# Designing a helical binder for a greasy, charge-rimmed helical surface

The target is UPF0122 protein GX813_02295 from Erysipelotrichia. The site considered here is built almost entirely from helices, and it poses a mixed chemical problem. Leucines and isoleucines form a water-shy surface that rewards close-fitting nonpolar side chains, while lysines, an arginine and a few acidic residues surround it and make charge matter. A binder has to cover the greasy part without stranding its own polar groups, and to meet the charged rim with suitable partners.

The binder is a 76-residue minibinder whose first two helices supply most of the contacts. Structures and outcomes alike are computed, not measured: the effect of each sequence change is inferred from how well a structure prediction model rates the resulting interface. Whether any of these designs binds in reality is unknown.

Target sequence: MEKIKKTVRYNALLHIYGPLLSKTQLAFTDAYFSYDLSLGEIAKAKNITRSAVEDAIKKGLKKLDSYEKDLKILARSQKILKLLQEAKEKSDEEKNKVLQEIERVINSYGI

Starting design: SEEPKTKEEKLIEIVEKYARFYARITALIRILRKAGRDKTDAIEDIAEAIVLFRLDPEESAGEAEKRLRRLEELRR

Predicted starting complex, target first:
């Protein structure tokens, strides 16, 4: 459901933008979305309140969403991947058309 | 190492890393469009390189780099 989709998205955003989070935000968000730890487990491991863990994660996610809104690194890669998967099933002529479309997608985001 | 990098420096490094990766993808795609042979394996390699580069950039970039290098060498 939405939990699985949210987890996949934030794992990808952490791989791209994680270095831009504070040390605490990165550690707690990674533990929650990449290692599937509960808020309680993280809080116990760090000897802080569950509320403090939740706040740090919330701030981390907000930053990840903000960077992706501005830069769209994940969105670009997802669009290119979709086009590459579609091209695998095409004739050689149609493959070239899809490859040309991938070039347009890359250039539309700039360098 | 724990060298102090500013947030702006980290952001520039991320943008440049992905820009360089996609520039290499673009170059390979242009070569594939001109090739007269079956492109299926090369398309799969490019797709896998993008997946690996995104999932774990430091470790996956090593594998992604190997796949891109193999494709570039076959061209030569």
């Amino acid at each position: 459901m939405e939990k699985i989709k949210k987890t996949v998205r934030y794992n990808a955003l952490l791989h791209i933008y994680g270095p831009l989070l504070s040390k605490t935000q990165l550690a707690f968000t990674d533990a929650y979305f990449s290692y599937d730890l509960s808020l309680g487990e993280i809080a116990k491991a760090k000897n802080i309140t569950r509320s403090a863990v939740e706040d740090a994660i919330k701030k981390g996610l907000k930053k990840l969403d903000s960077y992706e809104k501005d830069l769209k690194i994940l969105a670009r890669s997802q669009k290119i991947l979709k086009l590459l998967q579609e091209a695998k099933e095409k004739s050689d002529e149609e493959k070239n058309k899809v490859l040309q479309e991938i070039e347009r997608v890359i250039n539309s985001y700039g360098i | 190492s724990e060298e102090p990098k500013t947030k702006e420096e980290k952001l520039i490094e991320i943008v440049e890393k992905y820009a360089r990766f996609y520039a290499r993808i673009t170059a390979l795609i242009r070569i594939l469009r001109k090739a007269g042979r079956d492109k299926t394996d090369a398309i799969e390699d490019i797709a896998e390189a993008i997946v690996l580069f995104r999932l774990d950039p430091e470790e996956s970039a090593g594998e992604a780099e190997k796949r891109l290098r193999r494709l570039e060498e076959l061209r030569r």

In the starting model, binder helix 1 lays L11, I14, Y22, I25 and I29 along the target's nonpolar surface, with R30 and R33 paired to the target's E103. Binder helix 2 adds I43, I46, A47, I50 and V51, mostly against the target's L81 and L84. This is the first working design.

## The nonpolar seam and the K88 rim

The variant I14Y, D56E changes two binder residues. I14, in helix 1, lies against the target's L20; D56, in a loop, makes only slight contact with the target's H15. Compared with the working design, the pair is predicted to reduce affinity for the target sharply, so the working design stands. The model no longer places the complex with confidence, leaving no new contacts to read. D56E keeps its charge, so the larger, partly polar tyrosine is the likelier problem, though the pair does not prove it.

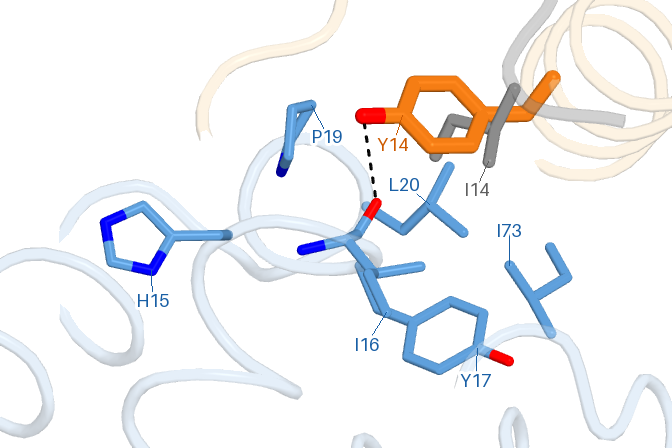
Close-up of I14Y, with the old side chain in gray, the new one in orange and target residues including L20, P19 and I16 in blue. Dashes in these pictures mark polar contacts in a single prediction; the text counts only contacts that most of the models share.

E44D shortens an acidic side chain on binder helix 2. E44 rests against the target's K88. In terms of binding the target, E44D presumably makes the binder on par with the working design, which is kept. D44 still lies against K88 and now forms a salt bridge with it. The negative charge is preserved, which probably explains why the loss of length matters little.

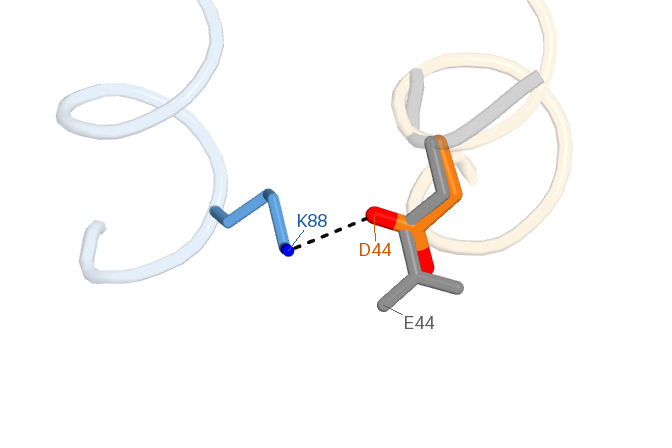
Close-up of E44D beside the target's K88.

I14L, I29G returns to I14 and its contact with L20, and also alters I29, which sits further along helix 1 against the target's L99, I102 and E103. I14L, I29G: by prediction, a much worse binder, and the working design does not change. Again the complex loses its confident placement. Glycine has no side chain with which to cover the nonpolar surface, so I29G is a plausible cause, but the contribution of I14L cannot be separated.

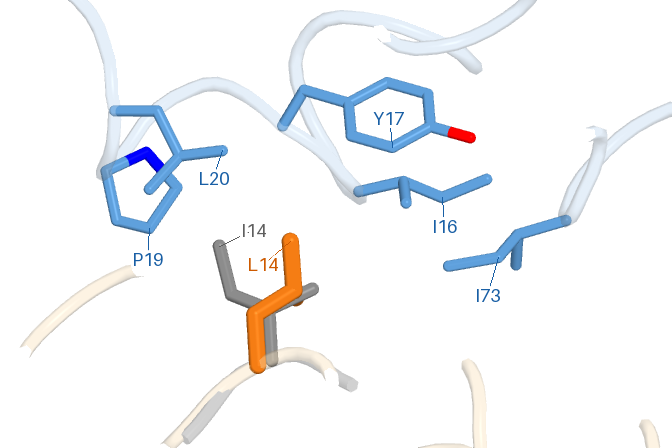
Close-up of I14L, with the target's L20, P19, I16 and I73 among the residues drawn.

L32R, V51L pairs a helix 1 change with a helix 2 change. L32 only grazes the target's N96 and L99, while V51 sits against L81. Incorporating both is expected to reduce affinity greatly; the working design remains in place. No dependable contacts survive in the model. Replacing a nonpolar leucine with a charged arginine is the more drastic change and may be to blame, although V51L is not tested alone.

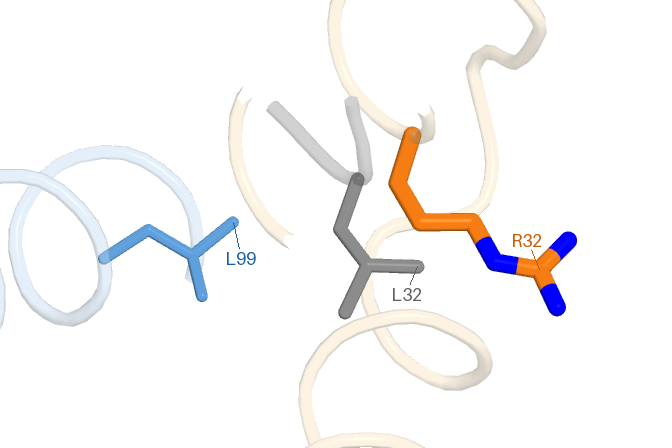
Close-up of L32R near the target's L99.

## Around I73, L84 and K95

Y18E replaces an aromatic residue on binder helix 1 with an acidic one. Y18 lies against the target's I16 and I73. One would expect the Y18E variant to bind the target more tightly than the working design, and it becomes the new working design. E18 keeps the contact with I73 but gives up I16, and the neighboring V15 loses its contact with the target's L71. The contact list therefore does not explain the gain; a smaller, more polar side chain may simply suit this position better than a bulky ring.

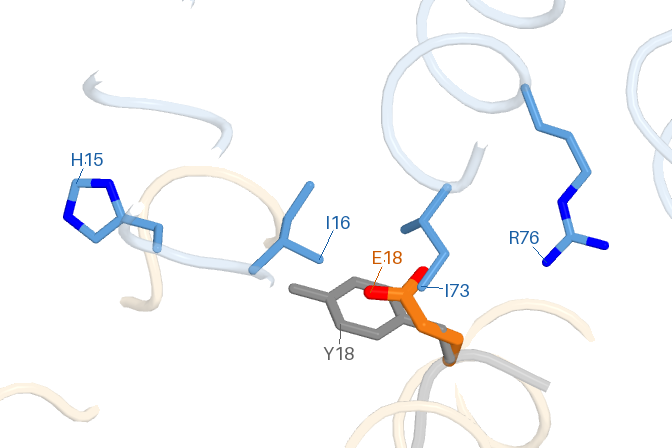
Close-up of Y18E, with the target's I16, I73, H15 and R76 drawn.

A47I enlarges a small nonpolar residue on binder helix 2. A47 touches the target's L84. The predicted affinity conferred by A47I equals that of the working design, so the change is not carried forward. I47 reaches L81 and Q85 as well as L84, and Y22 gains contact with the target's R76. The extra nonpolar bulk seems to be accommodated, but the added contacts bring no predicted benefit.

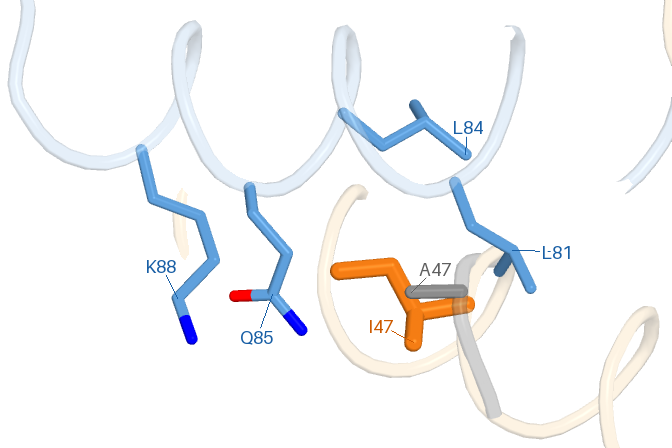
Close-up of A47I against the target's L81, L84, Q85 and K88.

L11P, I43V changes both binder helices. L11 sits on the target's L20, and I43 covers L84 and lies along K88 and K95. Compared with the working design, the variant is predicted to reduce affinity for the target severely, and the working design stays as it was. The model offers no trustworthy arrangement of the complex. Proline disrupts helices, so L11P is the probable culprit; I43V is a mild trim whose own effect remains unknown.

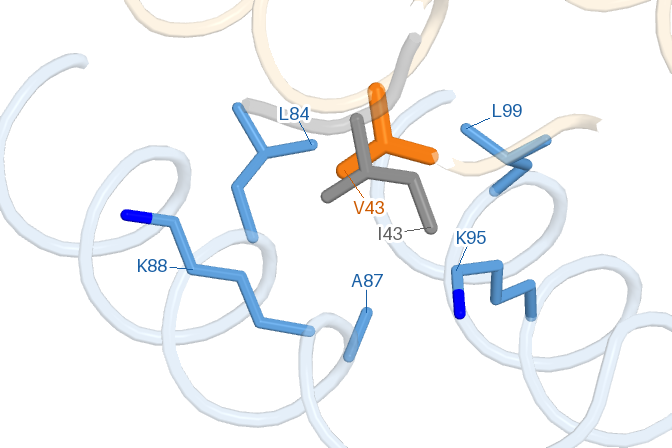
Close-up of I43V, with the target's L84, K88 and K95 among the residues drawn.

T40F, L74Q joins a change at the start of binder helix 2 to one in helix 3. T40 makes slight contact with the target's K95, and the binder's L74 has no steady contact with the target. In terms of binding the target, the pair presumably makes the binder inferior to the working design, which is retained. F40 still only grazes K95. Elsewhere, Y22 and R54 gain hydrogen bonds to the target's S77, P57 touches H15, and the unfavorable closeness of the binder's D38 to the target's D92 disappears. These shifts look helpful, so the contacts do not account for the predicted loss.

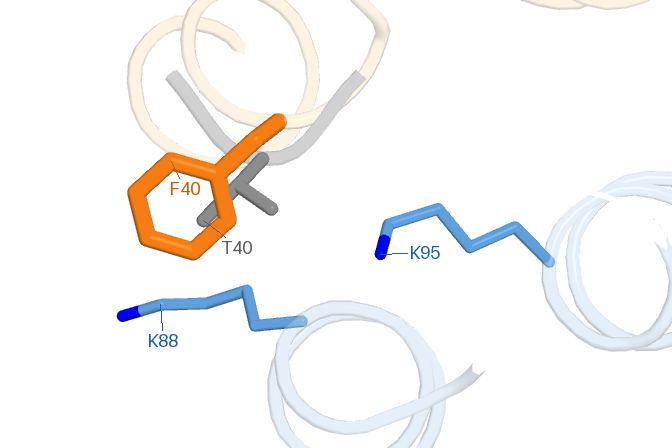
Close-up of T40F near the target's K88 and K95.

## From P19 across to S77

K10S, A19R changes two positions on binder helix 1. K10 lies on the target's P19 and hydrogen-bonds to its backbone, whereas A19 has no steady contact with the target. K10S, A19R: by prediction, a better binder, and both changes enter the working design. S10 keeps only a light touch on P19 and L20, while R19 lies against I111. Y22 and R54 also gain hydrogen bonds to S77, and Y22 contacts R76. Arginine's greater length probably lets position 19 reach a residue that alanine cannot, but the benefit belongs to the pair as tested.

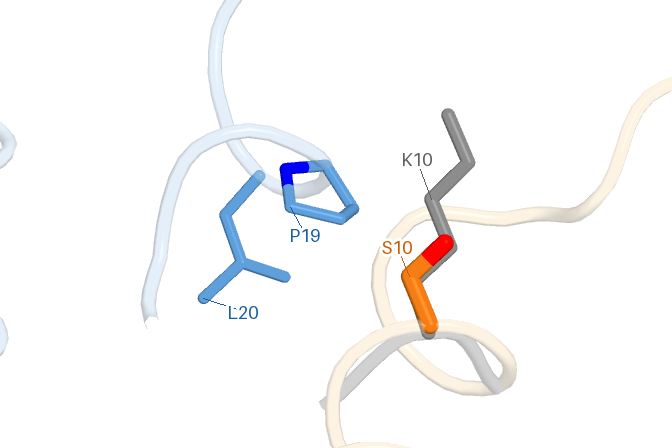
Close-up of K10S beside the target's P19 and L20.

R54Q shortens a side chain on binder helix 2 and removes its positive charge. R54 lies against the target's I16 and S77 and hydrogen-bonds to S77. Incorporating R54Q is expected to reduce affinity, so the arginine stays in the working design. Q54 retains the hydrogen bond and contact with S77 but loses I16. The likely reason is glutamine's shorter reach.

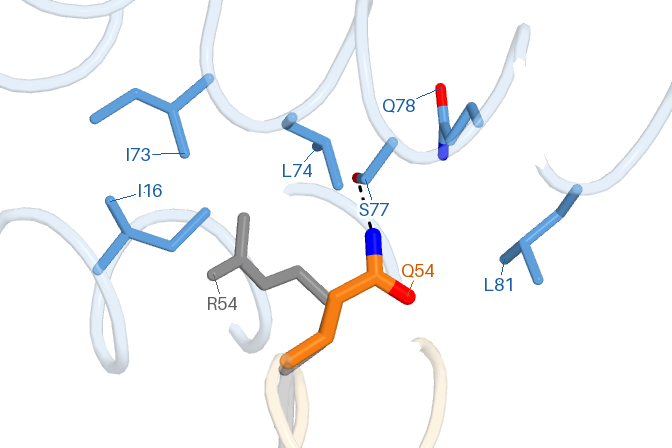
Close-up of R54Q, with the target's S77, I16, L74 and I73 among the residues drawn.

L55F places an aromatic ring near the end of binder helix 2. In the working design, the backbone of L55 hydrogen-bonds to the target's H15. One would expect the L55F variant to bind the target just as tightly as the working design, which is kept unchanged. F55 loses the hydrogen bond to H15 and instead lies against A12. The new nonpolar contact may offset the lost polar one.

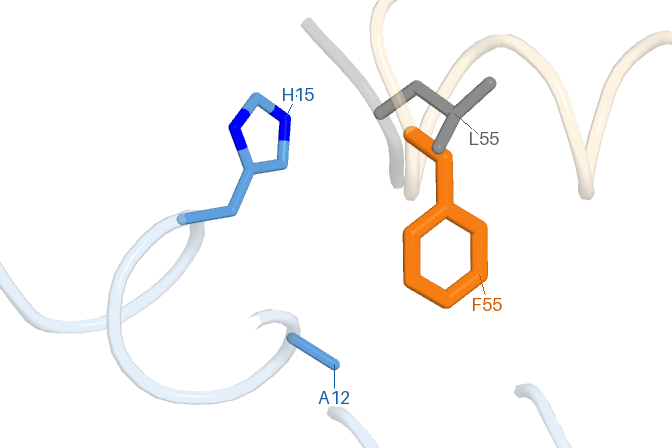
Close-up of L55F, with the target's A12 and H15 drawn.

Y22A, I50W shrinks a residue on binder helix 1 and enlarges one on helix 2. Y22 contacts the target's R76, I80 and I106 and hydrogen-bonds to S77; I50 sits on L81. The predicted affinity of this variant trails that of the working design by a wide margin, and neither change is adopted. A22 retains only I106, while W50 spreads over S77, I80 and L81. T26 and K39 pick up contacts, but I29 loses L99, A47 loses L84 and V51 loses L81. Lost size at 22 and excess bulk at 50 could each contribute.

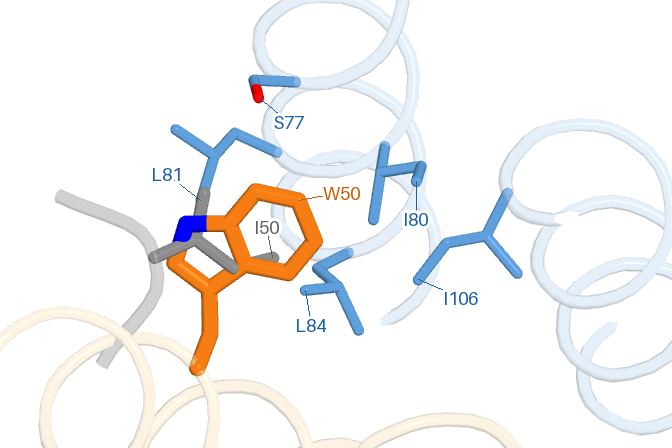
Close-up of I50W against the target's L81, I80, S77, L84 and I106.

## The E103 end and the approach to S77

E18Q, R33E alters charge at two places on binder helix 1. E18 lies against the target's I73; R33 lies along L99 and Q100 and forms a salt bridge with E103. Compared with the working design, the variant is predicted to preserve affinity for the target, and the working design does not move. Q18 contacts both I73 and I111. E33 still meets L99 but now puts like charge near E103. K39 gains a hydrogen bond to N96 and R54 touches the target's L74, while Y22 loses its hydrogen bond to S77. Repulsion at E103 should be a cost, perhaps offset by gains elsewhere.

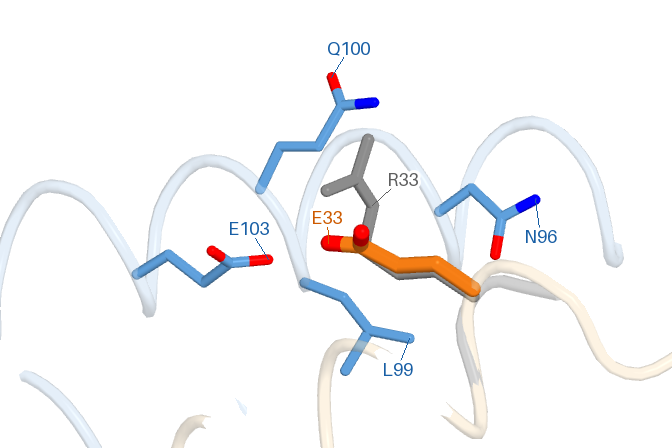
Close-up of R33E, with the target's E103, L99, Q100 and N96 drawn.

L11M, I25M substitutes methionine at two nonpolar positions on binder helix 1. L11 rests on the target's L20 and I25 on I106. In terms of binding the target, the pair presumably makes the binder inferior to the working design, which keeps its original residues. M11 holds L20 and adds Y67 and the target's L71, and M25 still contacts I106. The listed contacts thus fail to explain the predicted loss.

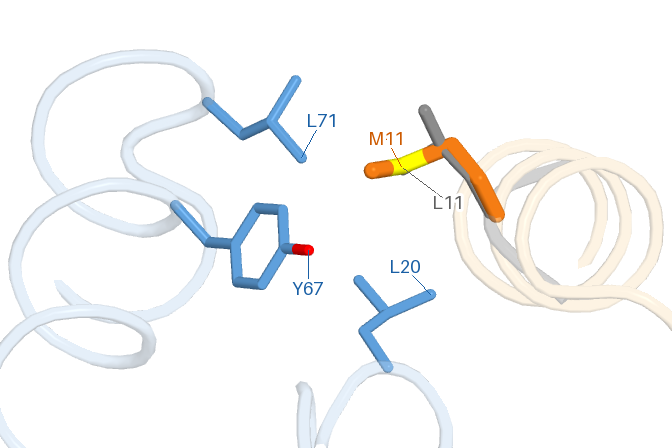
Close-up of L11M against the target's L20, Y67 and L71.

K39A, R54N trims two basic residues on binder helix 2. K39 makes light contact with the target's K95, N96 and L99, and R54 engages I16 and S77, including a hydrogen bond to S77. K39A, R54N: by prediction, a worse binder, so the working design remains. A39 lies against K95. N54 keeps the hydrogen bond to S77 but exchanges I16 for the target's L74, and Y22 loses contact with R76. Asparagine is much shorter than arginine, a plausible reason consistent with R54Q, though K39A may contribute.

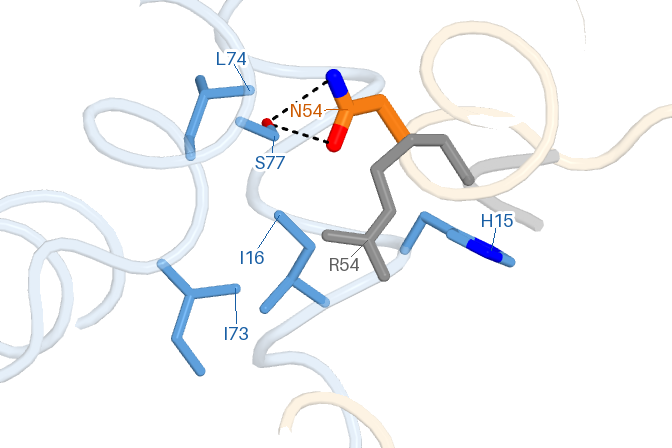
Close-up of R54N, with the target's S77, I16, L74, H15 and I73 drawn.

Y22M, R33S removes an aromatic ring and a positive charge from binder helix 1. Y22 contacts R76, I80 and I106 and hydrogen-bonds to S77; R33 lies on L99 and Q100 and pairs with E103. Incorporating both is not expected to alter affinity, and the working design is left as it is. M22 keeps all three contacts but not the hydrogen bond, while S33 only skims N96 and L99. Methionine's similar reach across the nonpolar surface may compensate for the lost polar interactions.

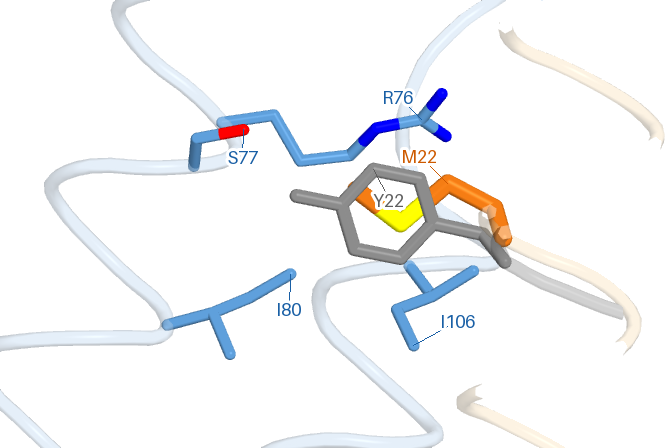
Close-up of Y22M against the target's R76, S77, I80 and I106.

## The assembled interface

The best design overall carries Y18E, K10S and A19R, and is predicted to bind far better than the starting design. Its modelled interface is confident.

Final design: SEEPKTKEESLIEIVEKERRFYARITALIRILRKAGRDKTDAIEDIAEAIVLFRLDPEESAGEAEKRLRRLEELRR

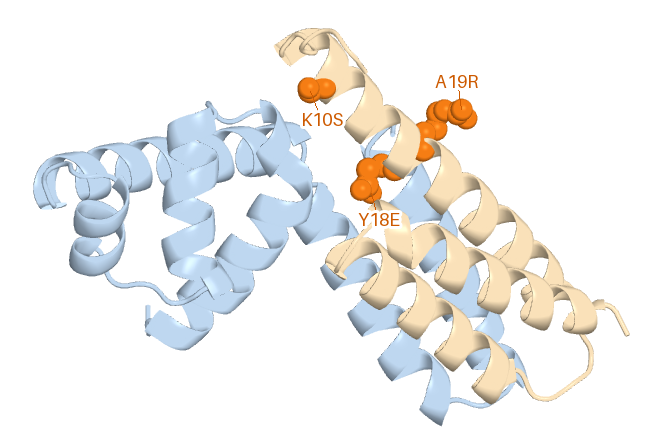
The whole final complex, with the target in pale blue, the binder in pale orange and the side chains that differ from the start as orange spheres.

## What this target wants from a binder

The predictions favor a continuous nonpolar face on binder helix 1: L11 and I14 over the target's L20, I25 over I106, and I29 over L99 and I102. Every variant that alters these residues is predicted to be worse, but each carries a second change, so their individual importance remains uncertain. Proline at 11 and glycine at 29 look especially risky. Position 22 needs enough size to cover I80 and I106; methionine appears able to replace tyrosine, while alanine is doubtful.

On helix 2, I43, I46, A47, I50 and V51 cover L81 and L84. Position 47 tolerates added nonpolar bulk, whereas tryptophan at 50 is suspect. R54 is the clearest polar requirement: glutamine alone is predicted to weaken binding, and asparagine does so alongside K39A. A long, basic side chain that reaches both I16 and S77 is favored there.

Around the rim, an acidic residue at 44 suits K88, with either length acceptable. At 18, glutamate is preferred to tyrosine, and glutamine appears tolerable. Arginine at 19 is favored together with serine at 10. R33 forms a salt bridge with E103, yet it seems replaceable in the pairs tested. The broader caution is that a longer contact list does not guarantee a better predicted binder.